# Nanobody Recognition of a DUF59 Domain-Containing Protein: Substitutions Across the Interface

## The starting complex

The target was a DUF59 domain-containing protein from a Candidatus Woesearchaeota archaeon, and the binder was a nanobody, a single antibody domain that makes most of its contacts through three loops, CDR1 to CDR3. Every structure and every binding outcome below was computed; none was measured in a laboratory. Residues are numbered sequentially along each chain.

Target sequence: MISKKELIEIFEDVIDPEINIDIWTMGLIYDYKIEKDRVWIKMTFTTPTCPFGPELIEEIKSKVLNKGLEFCDIDITFEPPWKPSEDLKEMLGIVD

Starting nanobody: EVQLVESGGGVVQPGGSLRLSCVASRIDDTIRVVAWYRQTPGNQRDWLATILKNGNEFYADSVKGRFTVSRDNAKNTVYLQMNSLRPEDTALYYCRDIHDDYWGQGTLVTVSS

The two are predicted to dock like this:
Amino acid sequence: MISKKELIEIFEDVIDPEINIDIWTMGLIYDYKIEKDRVWIKMTFTTPTCPFGPELIEEIKSKVLNKGLEFCDIDITFEPPWKPSEDLKEMLGIVD
Amino acid sequence: EVQLVESGGGVVQPGGSLRLSCVASRIDDTIRVVAWYRQTPGNQRDWLATILKNGNEFYADSVKGRFTVSRDNAKNTVYLQMNSLRPEDTALYYCRDIHDDYWGQGTLVTVSS
Repeated sequence: MISKKELIEIFEDVIDPEINIDIWTMGLIYDYKIEKDRVWIKMTFTTPTCPFGPELIEEIKSKVLNKGLEFCDIDITFEPPWKPSEDLKEMLGIVD
Repeated sequence: EVQLVESGGGVVQPGGSLRLSCVASRIDDTIRVVAWYRQTPGNQRDWLATILKNGNEFYADSVKGRFTVSRDNAKNTVYLQMNSLRPEDTALYYCRDIHDDYWGQGTLVTVSS
């Protein structure tokens, strides 16, 4: 069974290749549930057409399964639409 | 959850340098994603720089080229190296884990002409 700390560390190691920021800091993880031999993850992307989406999903699954889990289920959603935090806007230079 | 403590502030002449340190208040807490801010009386805190767990660095335009954020994971410490200091850099400086809402007391930097 993976710990919450271990799962968050996996998310911090998964980097969005366009902006060079980890998916946990980006706020792409909306929810997760940890069970004995499985993890369920609810997450999003910055846009529905993210070209790196499949690679990011595969990287997350690989890292989770390498912890000895049998199953990693990832649900992609755009509800609510992704919105950058104020901290992220500062790092990216986004002006709304 | 992770409470960070700033140190290294002081009085320096314009053009001088200081290095600030940011450490966890509890020895068991691991420093992760740290941002530096500064604040003058009556104003909001201004973001200066962020360093990610993987070491990637981000800077506000106002300090880019003069300030450098770094981390030493073996010492569980983040630093802010401030060079070419100006009187307008006089402020109370804070470090914060961006995933937490904790704000320490800060460390005072005074740049006097």

In the modelled starting complex, the nanobody sat against a target surface with two characters. One part was acidic, with Glu9, Glu12 and Asp87 on helices. The other was greasier, formed by Ile21, Trp24, Thr25 and Met91. Binder Arg32 in CDR1 and Lys53 in CDR2 formed salt bridges with target Glu12, while binder Arg96 in CDR3 paired with target Asp87. Framework residue Tyr37 also hydrogen-bonded to Asp87, and framework Trp47 lay against target Glu90 and Met91. In CDR2, binder Leu52 and Phe58 covered target Ile21, Phe58 and Thr50 reached Met91, and Asn56 hydrogen-bonded to both the backbone and the side chain of target Asn20. In CDR3, Ile98 rested on Asp87, and His99 on Trp24 and Thr25.

Each candidate was built on the best design so far, called the parent sequence.

## CDR3 and the centre of CDR2

The first candidate carried Ile98Asn, in CDR3. For this substitution, the model expected binding to fall sharply, and the parent sequence was kept. Ile98 had packed against target Asp87; with asparagine, no reliable placement of the binder emerged, so the new contacts cannot be read. A plausible reason is that a polar amide replaced a greasy side chain at a packed position.

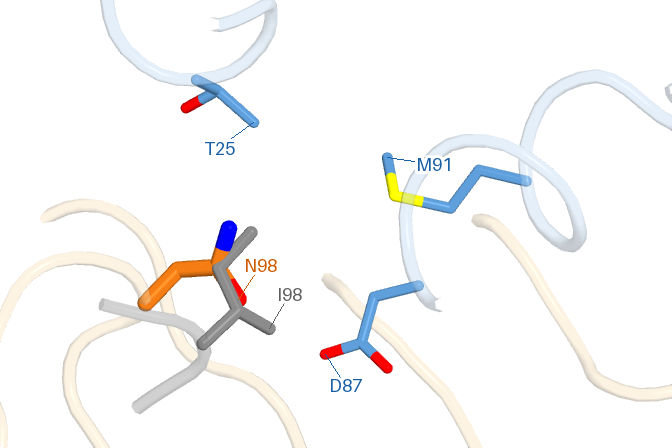
Close-up of Ile98Asn, with the old side chain in gray, the new one in orange and target residues Thr25, Asp87 and Met91 in blue. Throughout, dashed lines are the polar contacts of just the one model drawn; the description keeps to bonds found in a majority of the models.

The next candidate combined Thr50Arg + Leu52Phe + Asn56Val, all in CDR2. Carrying these, the complex with the target appeared far less stable in the predictions than the parent sequence, which therefore stood. The original residues had touched Met91, Ile21 and Asn20 of the target, respectively. The variant's pose was too uncertain to show what replaced those contacts. Valine cannot form the side-chain hydrogen bonds that Asn56 made, which may have contributed, but the three effects cannot be separated.

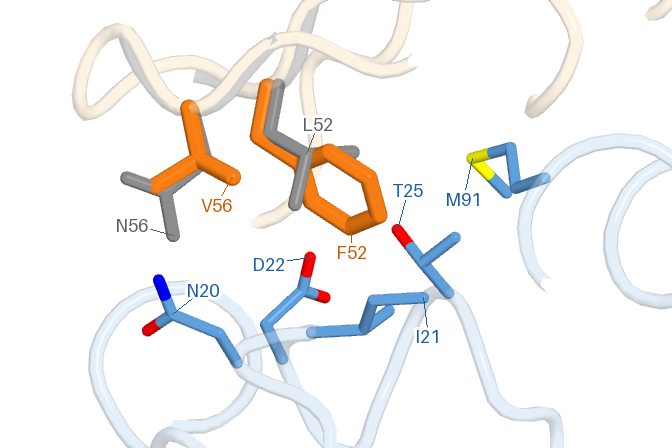
Close-up of Leu52Phe and Asn56Val, laid onto the earlier design's pose, near target residues Asn20, Ile21, Asp22, Thr25 and Met91.

Leu52Gln then tested the middle of CDR2 alone. Computationally, the binder carrying it bound unfavorably compared with the parent sequence, and the substitution was not adopted. Gln52 still packed on target Ile21, as leucine had, and even gained a hydrogen bond to target Asp22. The likely inference is that placing a polar side chain against a greasy neighbour cost more than the new bond returned.

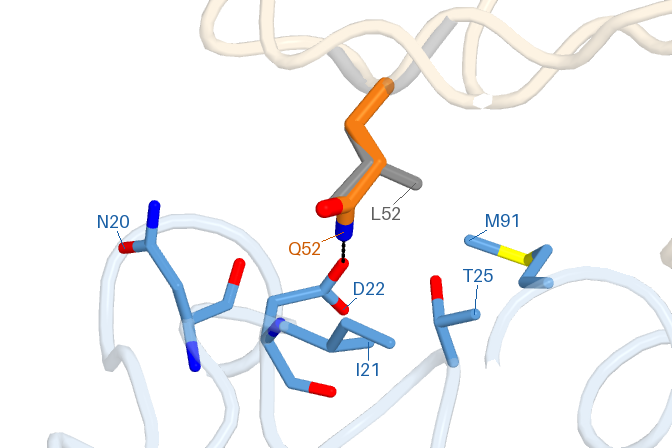
Close-up of Leu52Gln near target residues Asn20, Ile21, Asp22, Thr25 and Met91.

Thr50Ile + Leu52Tyr followed at two neighbouring CDR2 positions. Within the binder, this pair of changes was predicted to decrease affinity for the target by a large margin, leaving the parent sequence in place. Thr50 had contacted target Met91 and Leu52 had contacted Ile21, but the model could not settle on a pose for the variant. Both new side chains were larger than the old ones, so crowding is a reasonable suspicion, though not one the model could confirm or assign to either residue.

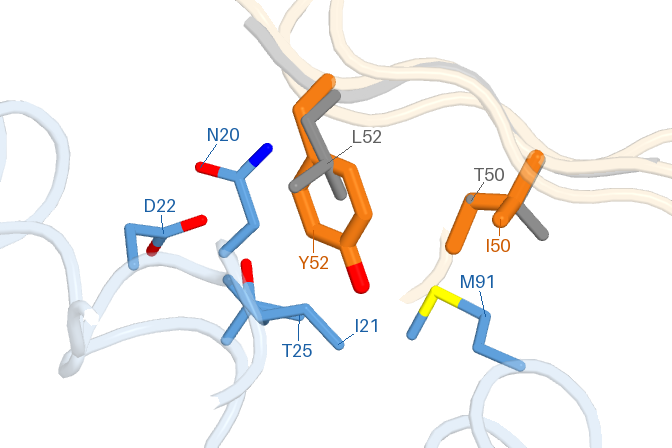
Close-up of Leu52Tyr and Thr50Ile, laid onto the earlier design's pose, near target residues Asn20, Ile21, Asp22, Thr25 and Met91.

## The far end of CDR2

Phe58His changed the aromatic residue near the end of CDR2. For this substitution, the model expected binding to fall, and phenylalanine was retained. The listed contacts do not explain the loss: His58 packed on target Ile21 and Met91 just as Phe58 had. Histidine is smaller and more polar, however, and so probably a poorer partner for two greasy residues.

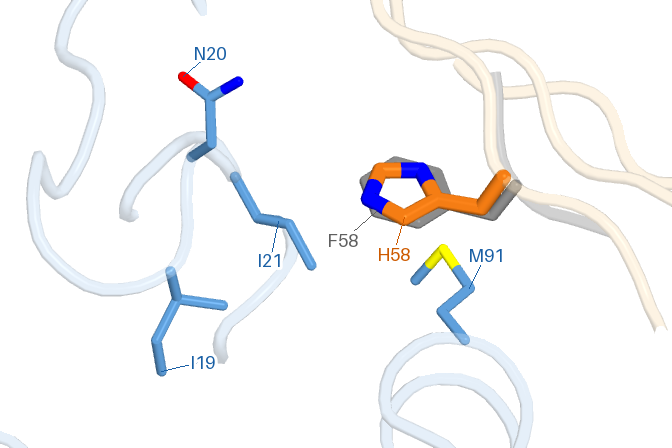
Close-up of Phe58His near target residues Ile19, Asn20, Ile21 and Met91.

Leu52Thr + Asn56Glu came next. Carrying both, the complex with the target appeared, by prediction, about as stable as the parent sequence, and neither substitution was carried forward. Thr52 only grazed target Met91 where Leu52 had packed on Ile21. Glu56 rested on target Asn20 without the two hydrogen bonds made by asparagine. Elsewhere, binder Asn54 gained packing on target Ile15, which may have offset part of these losses.

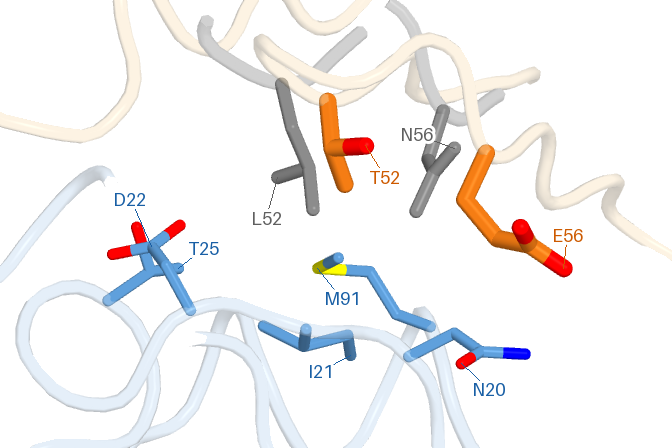
Close-up of Leu52Thr and Asn56Glu near target residues Asn20, Ile21, Asp22, Thr25 and Met91.

## CDR1, CDR3 and position 56

Arg32Pro + Val33Ala + His99Asn altered two CDR1 residues and one in CDR3. Computationally, the binder carrying all three bound comparably to the parent sequence, which remained unchanged. Pro32 lost the salt bridge to target Glu12 and made no lasting contact. Ala33, like Val33, merely brushed Thr25, and Asn99 kept the packing on Trp24 but not on Thr25. In exchange, the backbone of binder Asp28 hydrogen-bonded to target Lys5, Leu52 packed on Met91, and Ile98 packed on Thr25. These new contacts may have compensated for the lost charge pair.

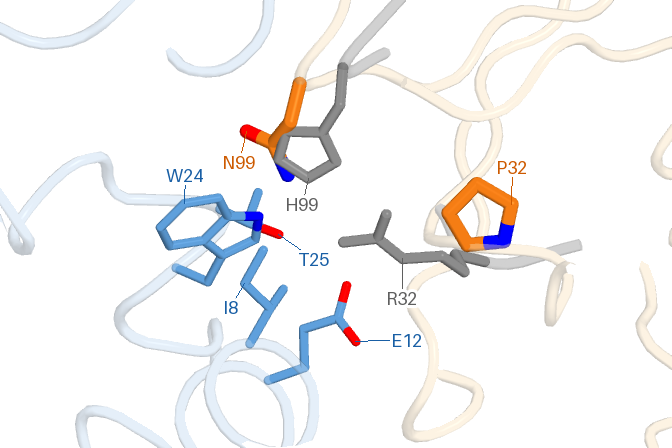
Close-up of His99Asn and Arg32Pro near target residues Ile8, Glu12, Trp24 and Thr25.

Asn56Gln was then tried alone. Within the binder, this change was predicted to increase affinity for the target, and it was carried into a new parent sequence. Gln56 kept the hydrogen bond to the backbone of target Asn20 but lost the one to its side chain. Meanwhile, binder Thr30 gained a hydrogen bond to target Lys5, and binder His99 gained one to target Trp24. Glutamine has the same amide on a longer side chain, and the benefit may have come largely through those neighbouring contacts.

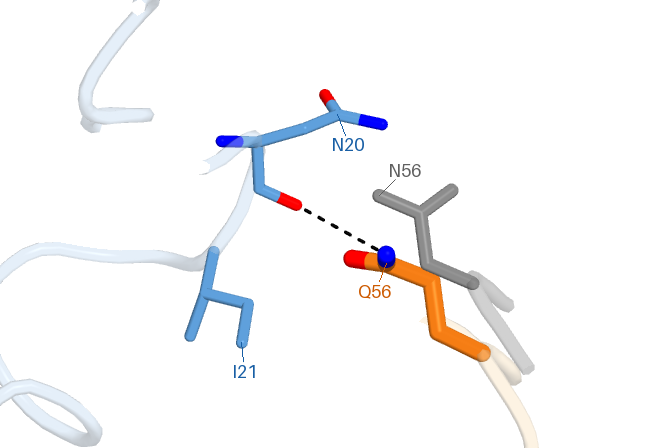
Close-up of Asn56Gln near target residues Asn20 and Ile21.

## Basic and greasy positions in CDR2

In the new parent sequence, binder Lys53 formed salt bridges with both target Glu9 and Glu12. For Lys53Arg, the model expected binding to hold, and lysine was kept for the time being. Arg53 made the same two salt bridges and added packing on Glu12. Both side chains are positively charged, which plausibly explains the small difference.

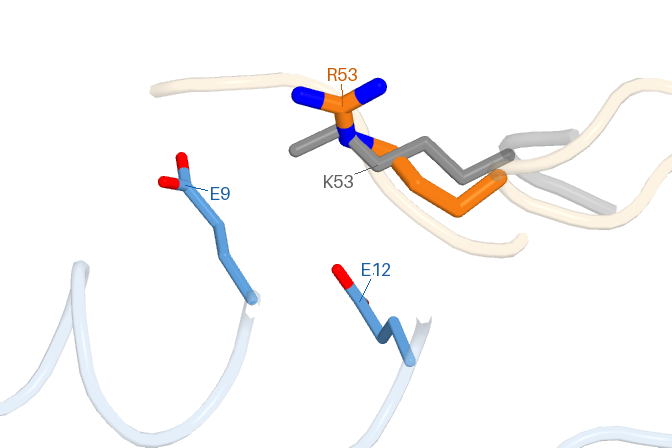
Close-up of Lys53Arg near target residues Glu9 and Glu12.

Leu52Arg + Ile98Leu paired a CDR2 substitution with one in CDR3. Carrying them, the complex with the target was predicted to be far less stable than the parent sequence, and both were dropped. Leu52 had packed on target Ile21 and Ile98 on target Asp87, but no trustworthy pose was obtained for the variant. Putting a charge at greasy position 52 is the more drastic change chemically, yet the pair leaves the blame unresolved.

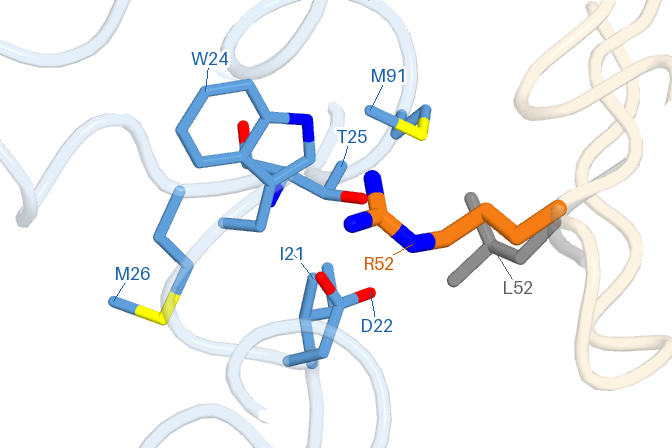
Close-up of Leu52Arg, laid onto the earlier design's pose, near target residues Ile21, Asp22, Trp24, Thr25, Met26 and Met91.

Phe58Leu returned to the end of CDR2. Computationally, the binder carrying it bound very unfavorably compared with the parent sequence, so Phe58 stayed. Leu58 still packed on target Met91 but no longer on Ile21, and the hydrogen bond from binder Thr30 to target Lys5 also disappeared. Leucine is greasy but smaller than phenylalanine and lacks its ring, so it probably covered less of this surface.

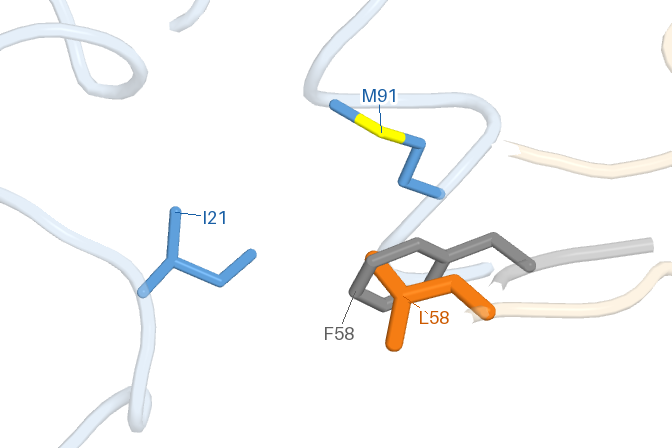
Close-up of Phe58Leu near target residues Ile21 and Met91.

## The basic side chains of CDR2 and CDR3

Gln56Arg + Arg96Lys + His99Arg changed three positions together. Within the binder, this set was predicted to increase affinity for the target, and all three became part of the parent sequence. Arg56 preserved the hydrogen bond to the backbone of target Asn20. Lys96 preserved the salt bridge with target Asp87 and also packed on it. Arg99 still packed on target Trp24, and now hydrogen-bonded to the backbone of both Trp24 and Ile29. Binder Val33 and Ile98 gained packing on Thr25, and Leu52 on Met91, while the Thr30 bond to Lys5 was lost. The longer reach of Arg99 is a plausible contributor, but the gain belongs to the set.

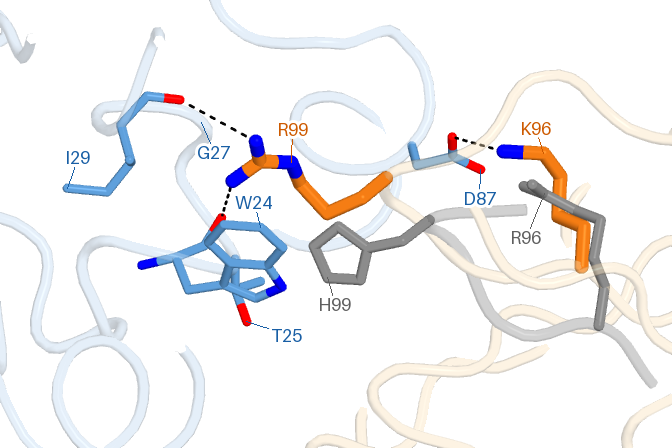
Close-up of His99Arg and Arg96Lys near target residues Trp24, Thr25, Gly27, Ile29 and Asp87.

Lys53Arg was tested again in this new setting, where Lys53 only packed on target Glu12. For this substitution, the model expected binding to hold once more, and the parent sequence was left as it was. Arg53 kept that packing and formed salt bridges with Glu9 and Glu12, yet these produced no clear predicted gain. Retaining the positive charge may again be why little changed.

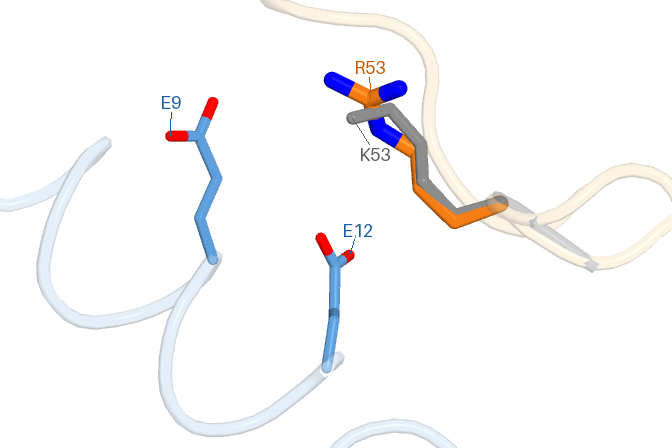
Close-up of Lys53Arg in the later parent sequence, near target residues Glu9 and Glu12.

Lys53Arg + Asp100Tyr joined the same CDR2 substitution to one in CDR3. Carrying both, the complex with the target appeared more stable in the predictions than the parent sequence, and both were carried forward. Arg53 packed on target Glu12 and formed a salt bridge with it. Asp100 had made no steady contact, and Tyr100 only skimmed target Trp24. Because Lys53Arg alone had made little difference in this same parent, the gain points to Asp100Tyr or to the combination. Removing a negative charge from a binder that faces several acidic residues may have helped.

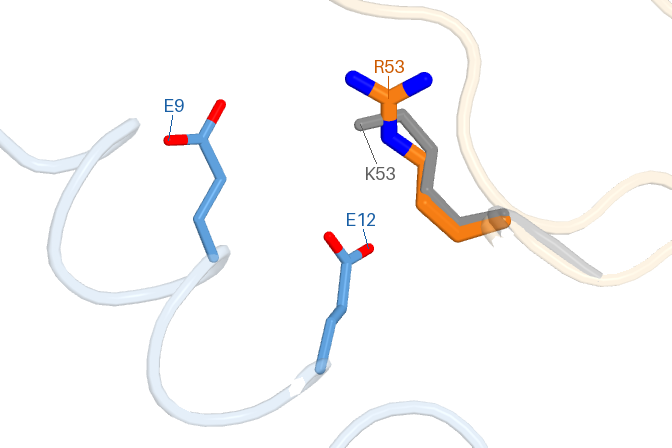
Close-up of Lys53Arg, from the candidate that also carried Asp100Tyr, near target residues Glu9 and Glu12.

## Two neighbours in CDR1

Val33Ala was next tried alone. Computationally, the binder carrying it bound favorably compared with the parent sequence, and alanine was adopted. Val33 had packed on target Thr25, whereas Ala33 barely met it. At the same time, binder Arg53 gained a salt bridge with target Glu9. The smaller side chain may have eased the fit of its surroundings, although the direct contacts at position 33 do not show this.

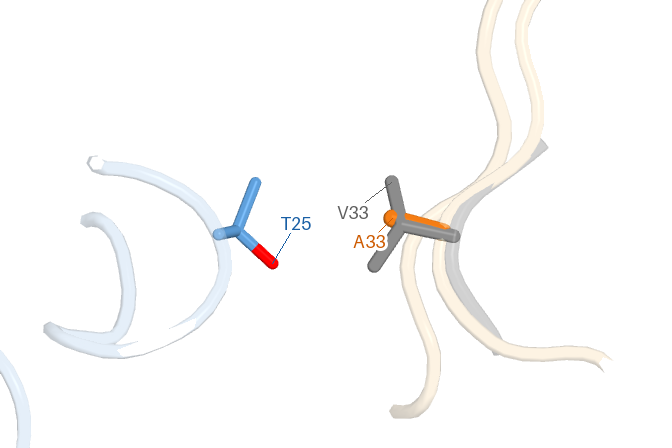
Close-up of Val33Ala near target residue Thr25.

Arg32Lys altered the adjacent residue. Within the binder, this change was predicted to decrease affinity for the target greatly, and arginine was retained. Arg32 had packed on target Ile8 and Glu12 and formed a salt bridge with Glu12; Lys32 kept only the packing on Glu12. Binder Ile98 gained packing on Met91, but Arg99 lost its hydrogen bond to the backbone of Ile29. Equal charge was evidently not enough in the model, perhaps because arginine's larger charged group suits this site better.

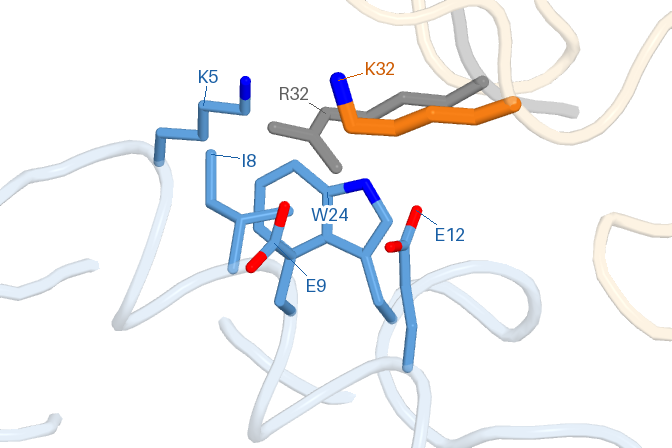
Close-up of Arg32Lys near target residues Lys5, Ile8, Glu9, Glu12 and Trp24.

## The final design

The best design overall was the parent sequence that already carried Val33Ala. It differed from the starting nanobody by Val33Ala + Lys53Arg + Asn56Arg + Arg96Lys + His99Arg + Asp100Tyr, and was predicted to bind far better than that starting point. Its modelled interface was confident.

Final nanobody: EVQLVESGGGVVQPGGSLRLSCVASRIDDTIRAVAWYRQTPGNQRDWLATILRNGREFYADSVKGRFTVSRDNAKNTVYLQMNSLRPEDTALYYCKDIRYDYWGQGTLVTVSS

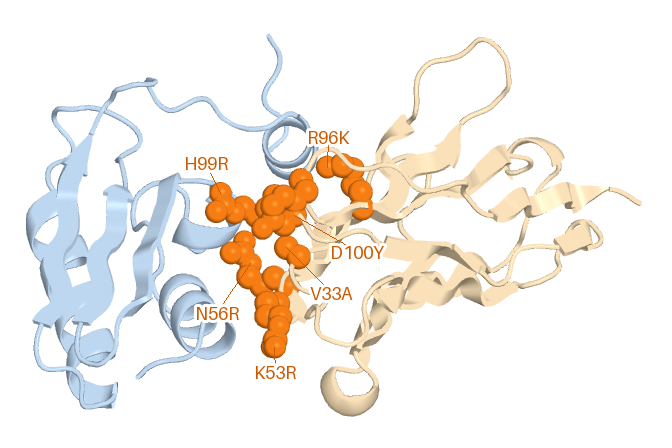
The whole final complex, with the target in pale blue, the binder in pale orange and the side chains that differ from the start shown as orange spheres.

## What this target wants from a binder

The predictions favor a binder that answers the target's acidic residues with positive charge. Arg32 served Glu12 and Ile8 in the final design, and lysine was a poor substitute there; an earlier triple change replacing Arg32 with proline held level, so its importance may depend on the rest of the binder. Position 53 accepted lysine or arginine opposite Glu9 and Glu12. At position 96, either basic residue could pair with Asp87, although lysine was tested only within a set.

The centre of CDR2 favors a greasy residue of moderate size. Leu52 outperformed glutamine directly, and the aromatic or charged replacements failed in combinations that leave their own share uncertain. Phe58 is best kept, since both histidine and leucine were predicted to weaken binding. Ile98 also appears worth keeping: asparagine was strongly disfavored, while leucine was never tested alone.

At position 56, a long side chain able to hydrogen-bond to the backbone of Asn20 is favored, with glutamine supported on its own and arginine as part of a set. Arg99 looks promising beside Trp24 and Ile29, with the same reservation. Small alanine suits position 33, and tyrosine appears preferable to aspartate at position 100. What the predictions advise against is polarity at the greasy contacts, shrinking Phe58, and assuming that a retained contact, or even a new hydrogen bond, guarantees stronger binding.